# Shaping an antibody against SpoVG

The target is septation protein SpoVG from Heliobacterium: MMITNVQISQVNLDKIKAIVSITFDDALTVNDIRIIEGPKGKIVEMPRRRPMNDVNKYIAHPLTTQAWQMITDSIMEAYEKSTTEGNQREG

The starting binder is an antibody Fv: VH: QVQLQQSGAELMKPGASVKISCKATGYTFRKHLMEWVKQRPGHGLEWIGEIDLEAGKANYNEKFKGKATFTADTSSNTAYMQLSSLTSEDSAVYYCARYYVTMPAPFEYWGQGTSVTVSS VL: DIKMTQSPSSMYASLGERVTITCKASQDIDDYLSWFQQKPGKSPKTLIYRADNLADGVPSRFSGSGSGQDYSLTISSLEYEDMGIYYCLQYYSDPYTFGSGTKLEIK

The site joins a helical face (T65 to E80), strands (I36 to E45) with an intervening loop bearing P39 and K40, and another loop carrying K57 and Y58. Binder residues are always marked heavy or light, and unmarked residues are the target's. Numbering runs sequentially along each chain. All structures and binding effects here are computed, not measured.

Each variant is made from the best design so far and compared with it.

## 1. Light Y92K

Light Y92, in CDR-L3, grazes P39. Is lysine a favourable change here?

Result: Predicted to be neutral, so the design stays as it is. Lysine grazes P39 too, suggesting that the ring contributes little.

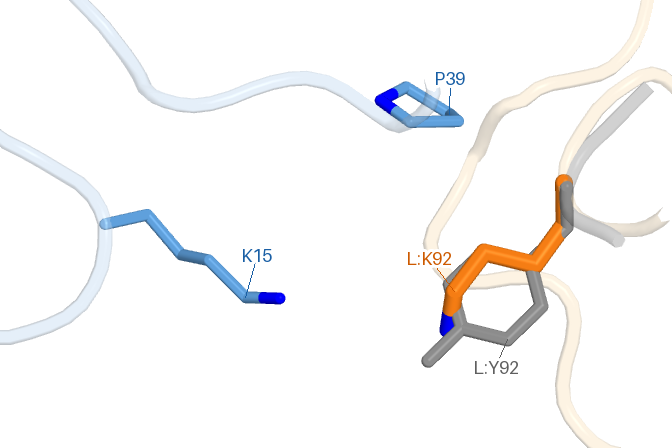
Light Y92K near K15 and P39, with the old side chain gray, the new one orange and target residues blue. Dashes in these pictures mark polar contacts in a single prediction; the text counts only contacts that most of the models share.

## 2. Light D52K

Light D52, in CDR-L2, forms a salt bridge with K57. What would you expect lysine to do to binding?

Result: Probably weaken it, so aspartate stays. Lysine only brushes D54 and N56, and light N53 loses its hydrogen bond to Y58. Reversing the charge beside K57 likely unsettles this patch.

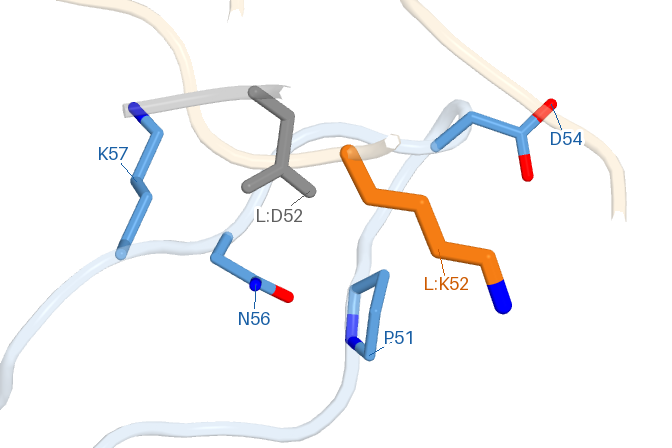
Light D52K near P51, D54, N56 and K57.

## 3. Heavy V101P

Heavy V101, in CDR-H3, rests against K40 and G41. Does proline weaken or strengthen the association?

Result: It weakens it in the model and is dropped. Proline merely skims K40, K42 and I43, perhaps because its ring constrains the backbone and cannot reproduce valine's fit.

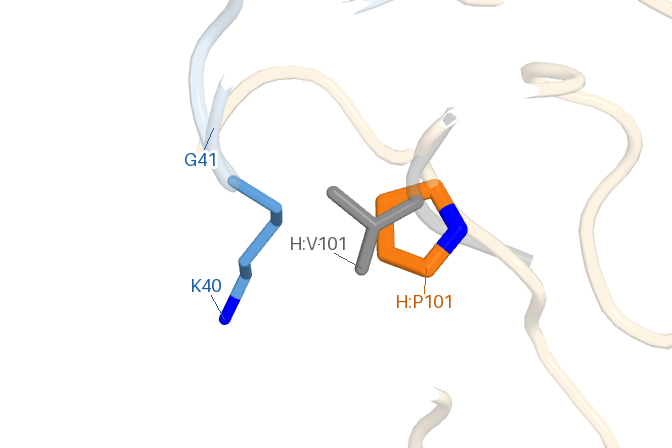
Heavy V101P beside K40 and G41.

## 4. Heavy Y109R

Heavy Y109, at the end of CDR-H3, lightly touches T65. Is arginine favourable?

Result: Neither favourable nor harmful in the prediction, and not kept. Arginine finds no lasting partner, but there was apparently little to lose.

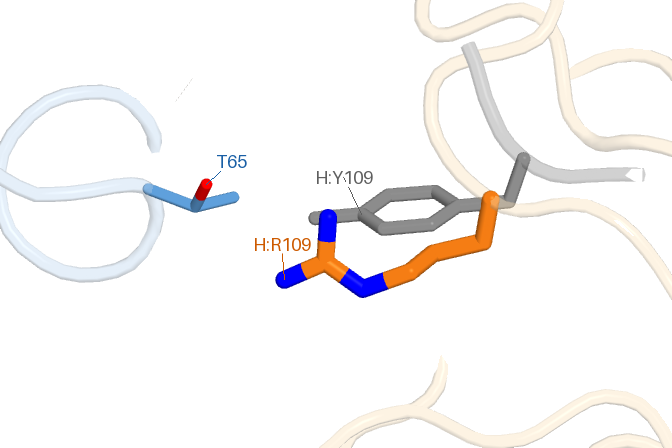
Heavy Y109R near T65.

## 5. Heavy Y27T

Heavy Y27, in CDR-H1, just reaches Q69. What should threonine do to binding strength?

Result: Probably nothing, so tyrosine stays. The smaller residue makes similarly faint contact with Q69.

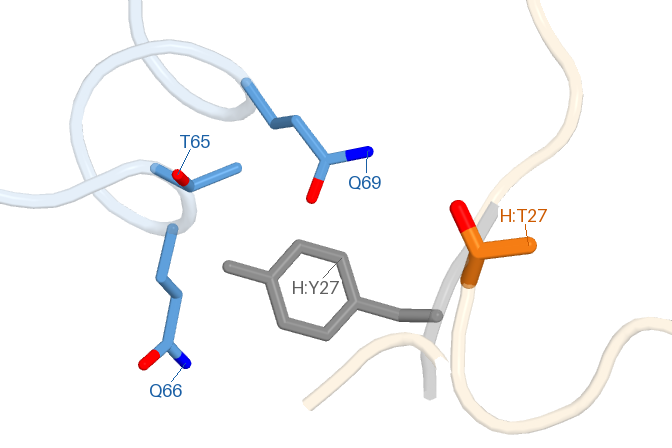
Heavy Y27T near T65, Q66 and Q69.

## 6. Heavy T102W

Heavy T102, in CDR-H3, hydrogen-bonds to V44 backbone to backbone and nestles against V44, T72 and M76. Does tryptophan loosen or tighten the association?

Result: It is predicted to loosen it and is discarded. Tryptophan keeps the backbone bond and lies against T72, D73 and M76. Heavy Y100 gains packing on T72 and light Y96 a hydrogen bond to K40, but heavy R30 loses its salt bridge to E80 and heavy V101 leaves G41. The broad double ring may displace its neighbours.

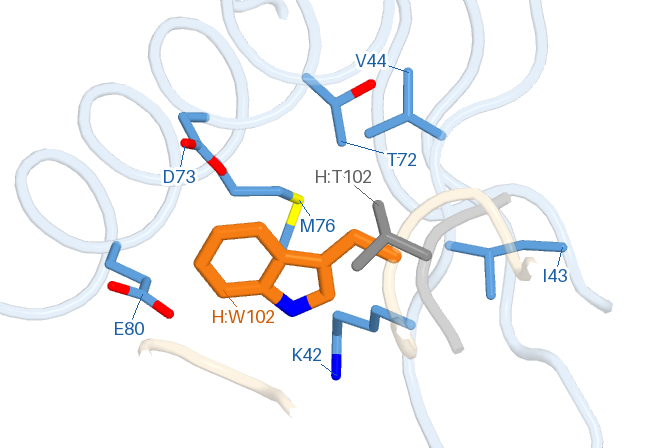
Heavy T102W among K42, I43, V44, T72, D73, M76 and E80.

## 7. Heavy E50R, heavy Y100G and light D30M

Heavy E50 (CDR-H2) pairs with K40, heavy Y100 (CDR-H3) hydrogen-bonds to T72, and light D30 (CDR-L1) pairs with K15. Are these swaps favourable together?

Result: No, predicted binding is far weaker, and none is kept. The variant cannot be placed reliably on the target. Putting a positive charge beside K40, deleting a ring and removing an acid could each hurt, but their effects cannot be separated.

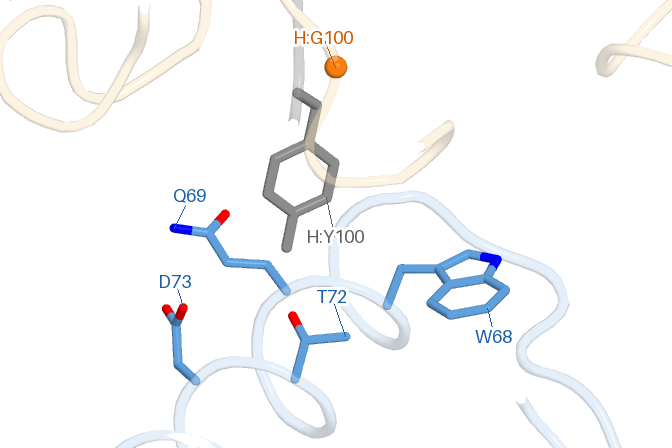
Heavy Y100G, laid onto the earlier design's pose, near W68, Q69, T72 and D73.

## 8. Heavy V101Y

Heavy V101 sits against K40 and G41. What would you expect of tyrosine?

Result: Probably weaker binding, so valine stays. Tyrosine packs against K40 but not G41. Heavy K31 gains a salt bridge to E80, while heavy R30 loses its packing on D73. This spot seems to suit a compact, branched side chain better.

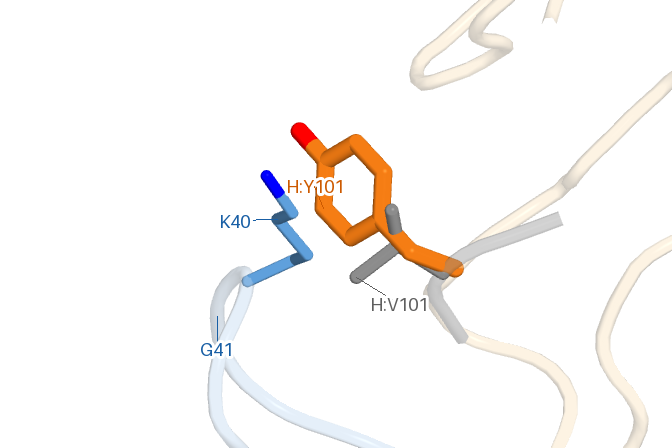
Heavy V101Y beside K40 and G41.

## 9. Heavy P104W

Heavy P104, in CDR-H3, leans on I43. Does tryptophan weaken or strengthen the association?

Result: The model has it weakening, and the swap is dropped. Tryptophan still meets I43, and light Y96 gains a hydrogen bond to K40. These contacts do not explain the loss, though bulk may crowd the loop.

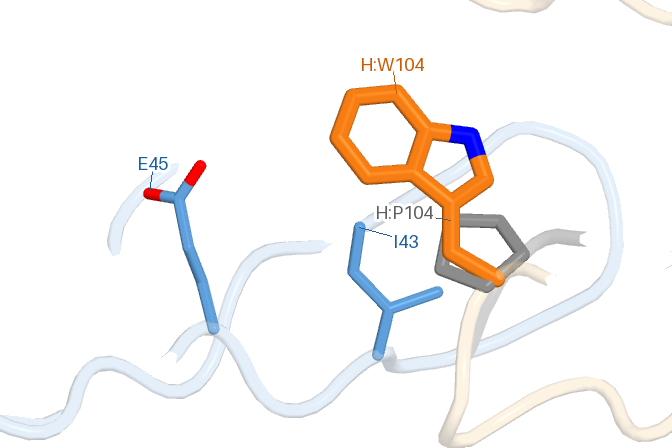
Heavy P104W near I43 and E45.

## 10. Heavy P104G

Consider heavy P104 again, against I43. Is glycine a favourable change?

Result: Yes, it is predicted to be favourable and is carried forward. Glycine hardly reaches I43, and heavy R30 loses its packing on D73, so added contact is not the explanation. Given the tryptophan result, room or flexibility may help CDR-H3 settle.

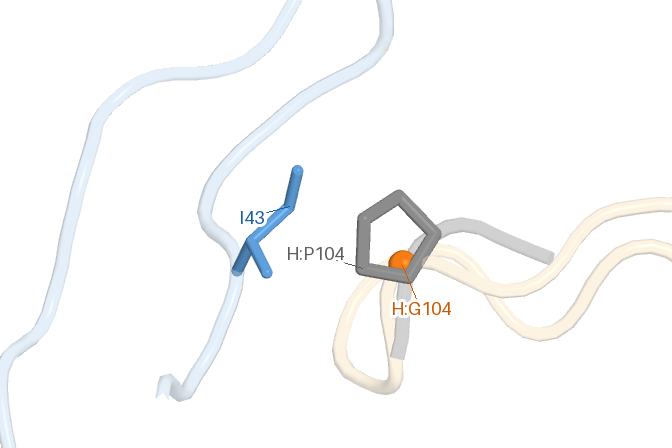
Heavy P104G beside I43.

## 11. Light Y49F

Light Y49, a framework residue, brushes W68. What should removing its hydroxyl do to binding?

Result: Probably nothing, and the swap is not kept. Phenylalanine has no persistent target contact, so the original touch seems dispensable.

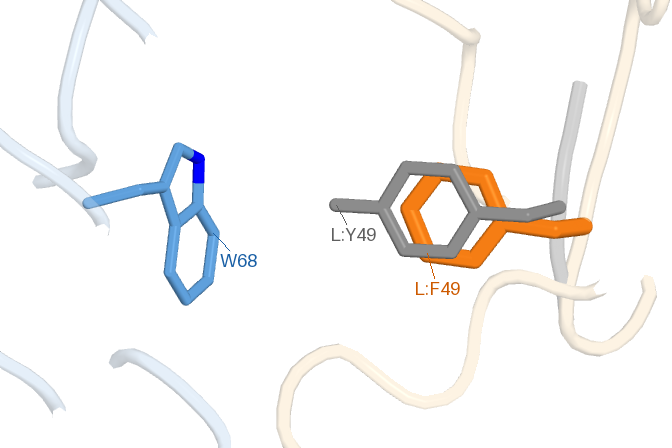
Light Y49F near W68.

## 12. Heavy M103R

Heavy M103, in CDR-H3, lies against W68. Does arginine weaken or strengthen the association?

Result: It strengthens it in the model and joins heavy G104 in the best design so far. Arginine also packs on W68, where its positive charge could interact favourably with the aromatic ring. Heavy Y100 now packs on W68 too, and heavy V2 and heavy R98 engage T65, while heavy F29 leaves Q69 and heavy Y109 loses a hydrogen bond to T65. The gain may partly reflect this resettling along the helix.

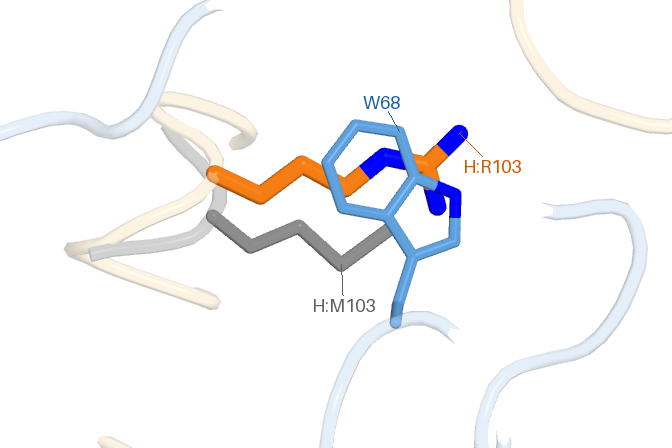
Heavy M103R beside W68.

## 13. Light Y96H

Light Y96, in CDR-L3, presses against K40. Is histidine favourable?

Result: Neutral by prediction, so tyrosine stays. Histidine only grazes K40, suggesting that close packing from this position is not essential.

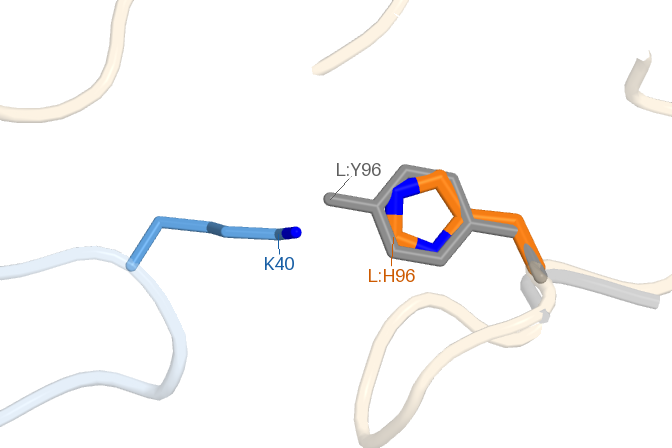
Light Y96H beside K40.

## 14. Heavy N59G

Heavy N59, in CDR-H2, makes glancing contact with K40. What would you expect glycine to do to binding?

Result: Probably nothing, and it is not adopted. The contact disappears, but other residues hold K40 more closely.

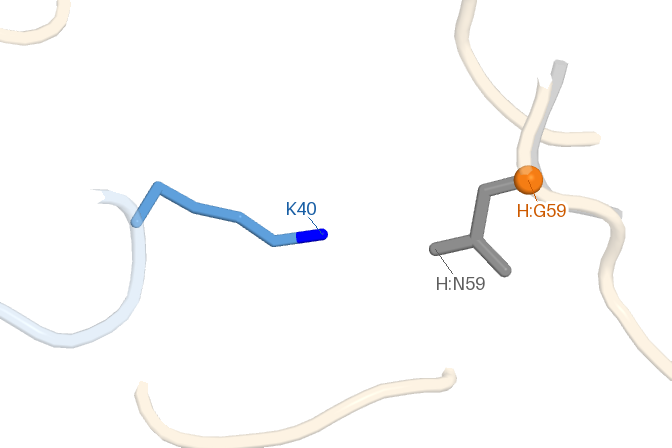
Heavy N59G near K40.

## 15. Heavy V101I

Heavy V101 still rests on K40 and G41. Does isoleucine weaken or strengthen the association?

Result: Neither, in the model, so valine remains. Isoleucine keeps both contacts, and heavy T28 gains a backbone hydrogen bond to Q69. Unlike proline and tyrosine, it branches as valine does, which probably preserves the fit.

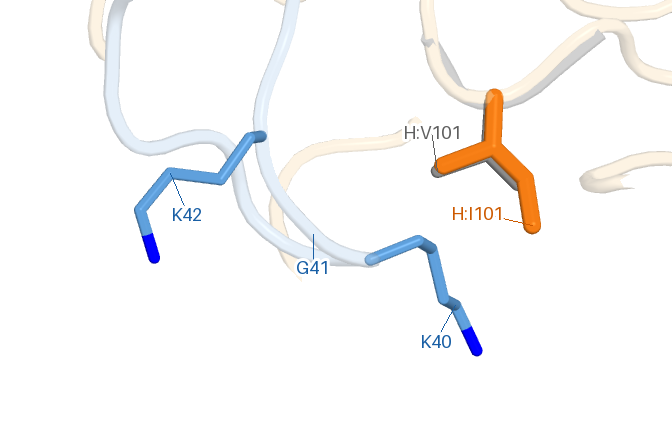
Heavy V101I near K40, G41 and K42.

## 16. Heavy T102Y, heavy A105M and light Y96F

Heavy T102 now bonds to the V44 backbone and packs on T72. Heavy A105, also in CDR-H3, has no lasting target contact, and light Y96 lies against K40. Is this combination favourable?

Result: Yes, by prediction, and all three swaps are carried forward. Heavy Y102 keeps the backbone bond and covers T72 and M76, heavy M105 makes no lasting contact, and light F96 still meets K40. Heavy L33 and heavy E50 gain packing on K40, and heavy R98 hydrogen-bonds to Q69, while heavy V2 and heavy Y100 lose packing on T65 and T72, respectively. A single ring may fit where tryptophan's did not, but no swap can be credited alone.

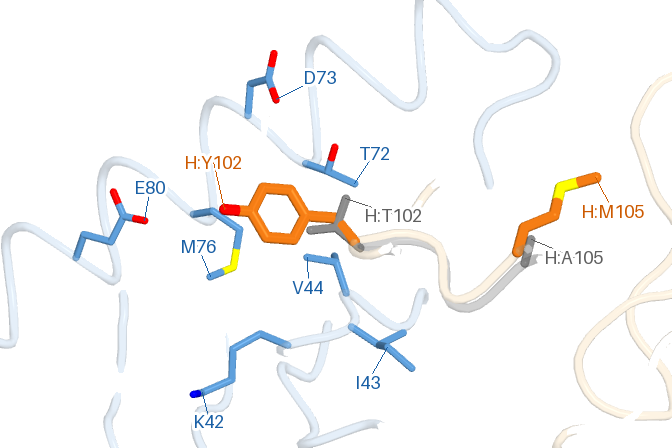
Heavy T102Y and heavy A105M, with K42, I43, V44, T72, D73, M76 and E80.

## 17. Light Y92I

Light Y92 still skims P39. What should isoleucine do to binding?

Result: Probably nothing, so it is not kept. Isoleucine skims P39 as well, and heavy R98 loses its hydrogen bond to Q69 without evident cost. As with lysine, this position appears tolerant.

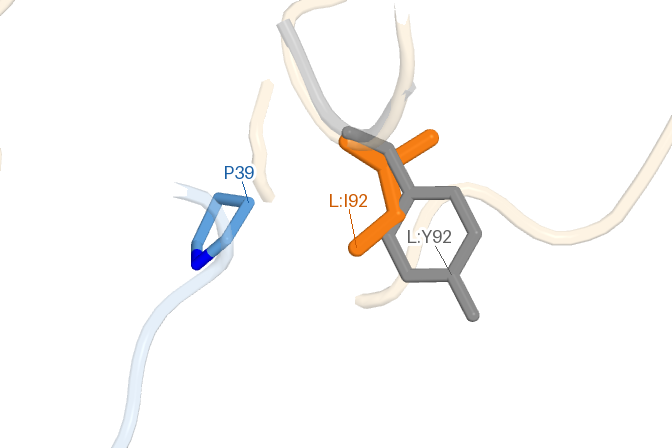
Light Y92I near P39.

## What this target wants

The best design overall is variant 16, carrying heavy T102Y, M103R, P104G and A105M with light Y96F. It has a confidently modelled interface and is predicted to bind far better than the start.

Its sequence is: VH: QVQLQQSGAELMKPGASVKISCKATGYTFRKHLMEWVKQRPGHGLEWIGEIDLEAGKANYNEKFKGKATFTADTSSNTAYMQLSSLTSEDSAVYYCARYYVYRGMPFEYWGQGTSVTVSS VL: DIKMTQSPSSMYASLGERVTITCKASQDIDDYLSWFQQKPGKSPKTLIYRADNLADGVPSRFSGSGSGQDYSLTISSLEYEDMGIYYCLQYYSDPFTFGSGTKLEIK

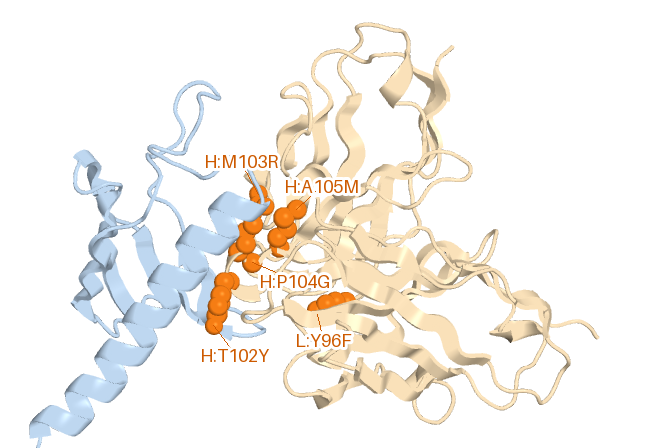
The final complex, with the target pale blue, the binder pale orange and side chains that differ from the start as orange spheres.

The predictions favour a CDR-H3 that spans strand and helix: valine or isoleucine at heavy 101 against K40 and G41, arginine at heavy 103 on W68, and glycine at heavy 104. Heavy 102 pairs with the V44 backbone, and tyrosine there covers T72 and M76, though it was tried only in combination. Heavy Y100 engages W68, Q69 and T72.

Around this core, the modelled charges are complementary. Heavy E50 and light D94 hold K40, light D52 pairs with R48 and K57, light R50 meets E45, and heavy R30 meets D73 and E80.

The predictions disfavour lysine at light 52, proline or tyrosine at heavy 101, tryptophan at heavy 102 or 104, and the combined swaps of variant 7. Changes at glancing contacts, such as light 49 and 92 or heavy 27 and 59, make little predicted difference.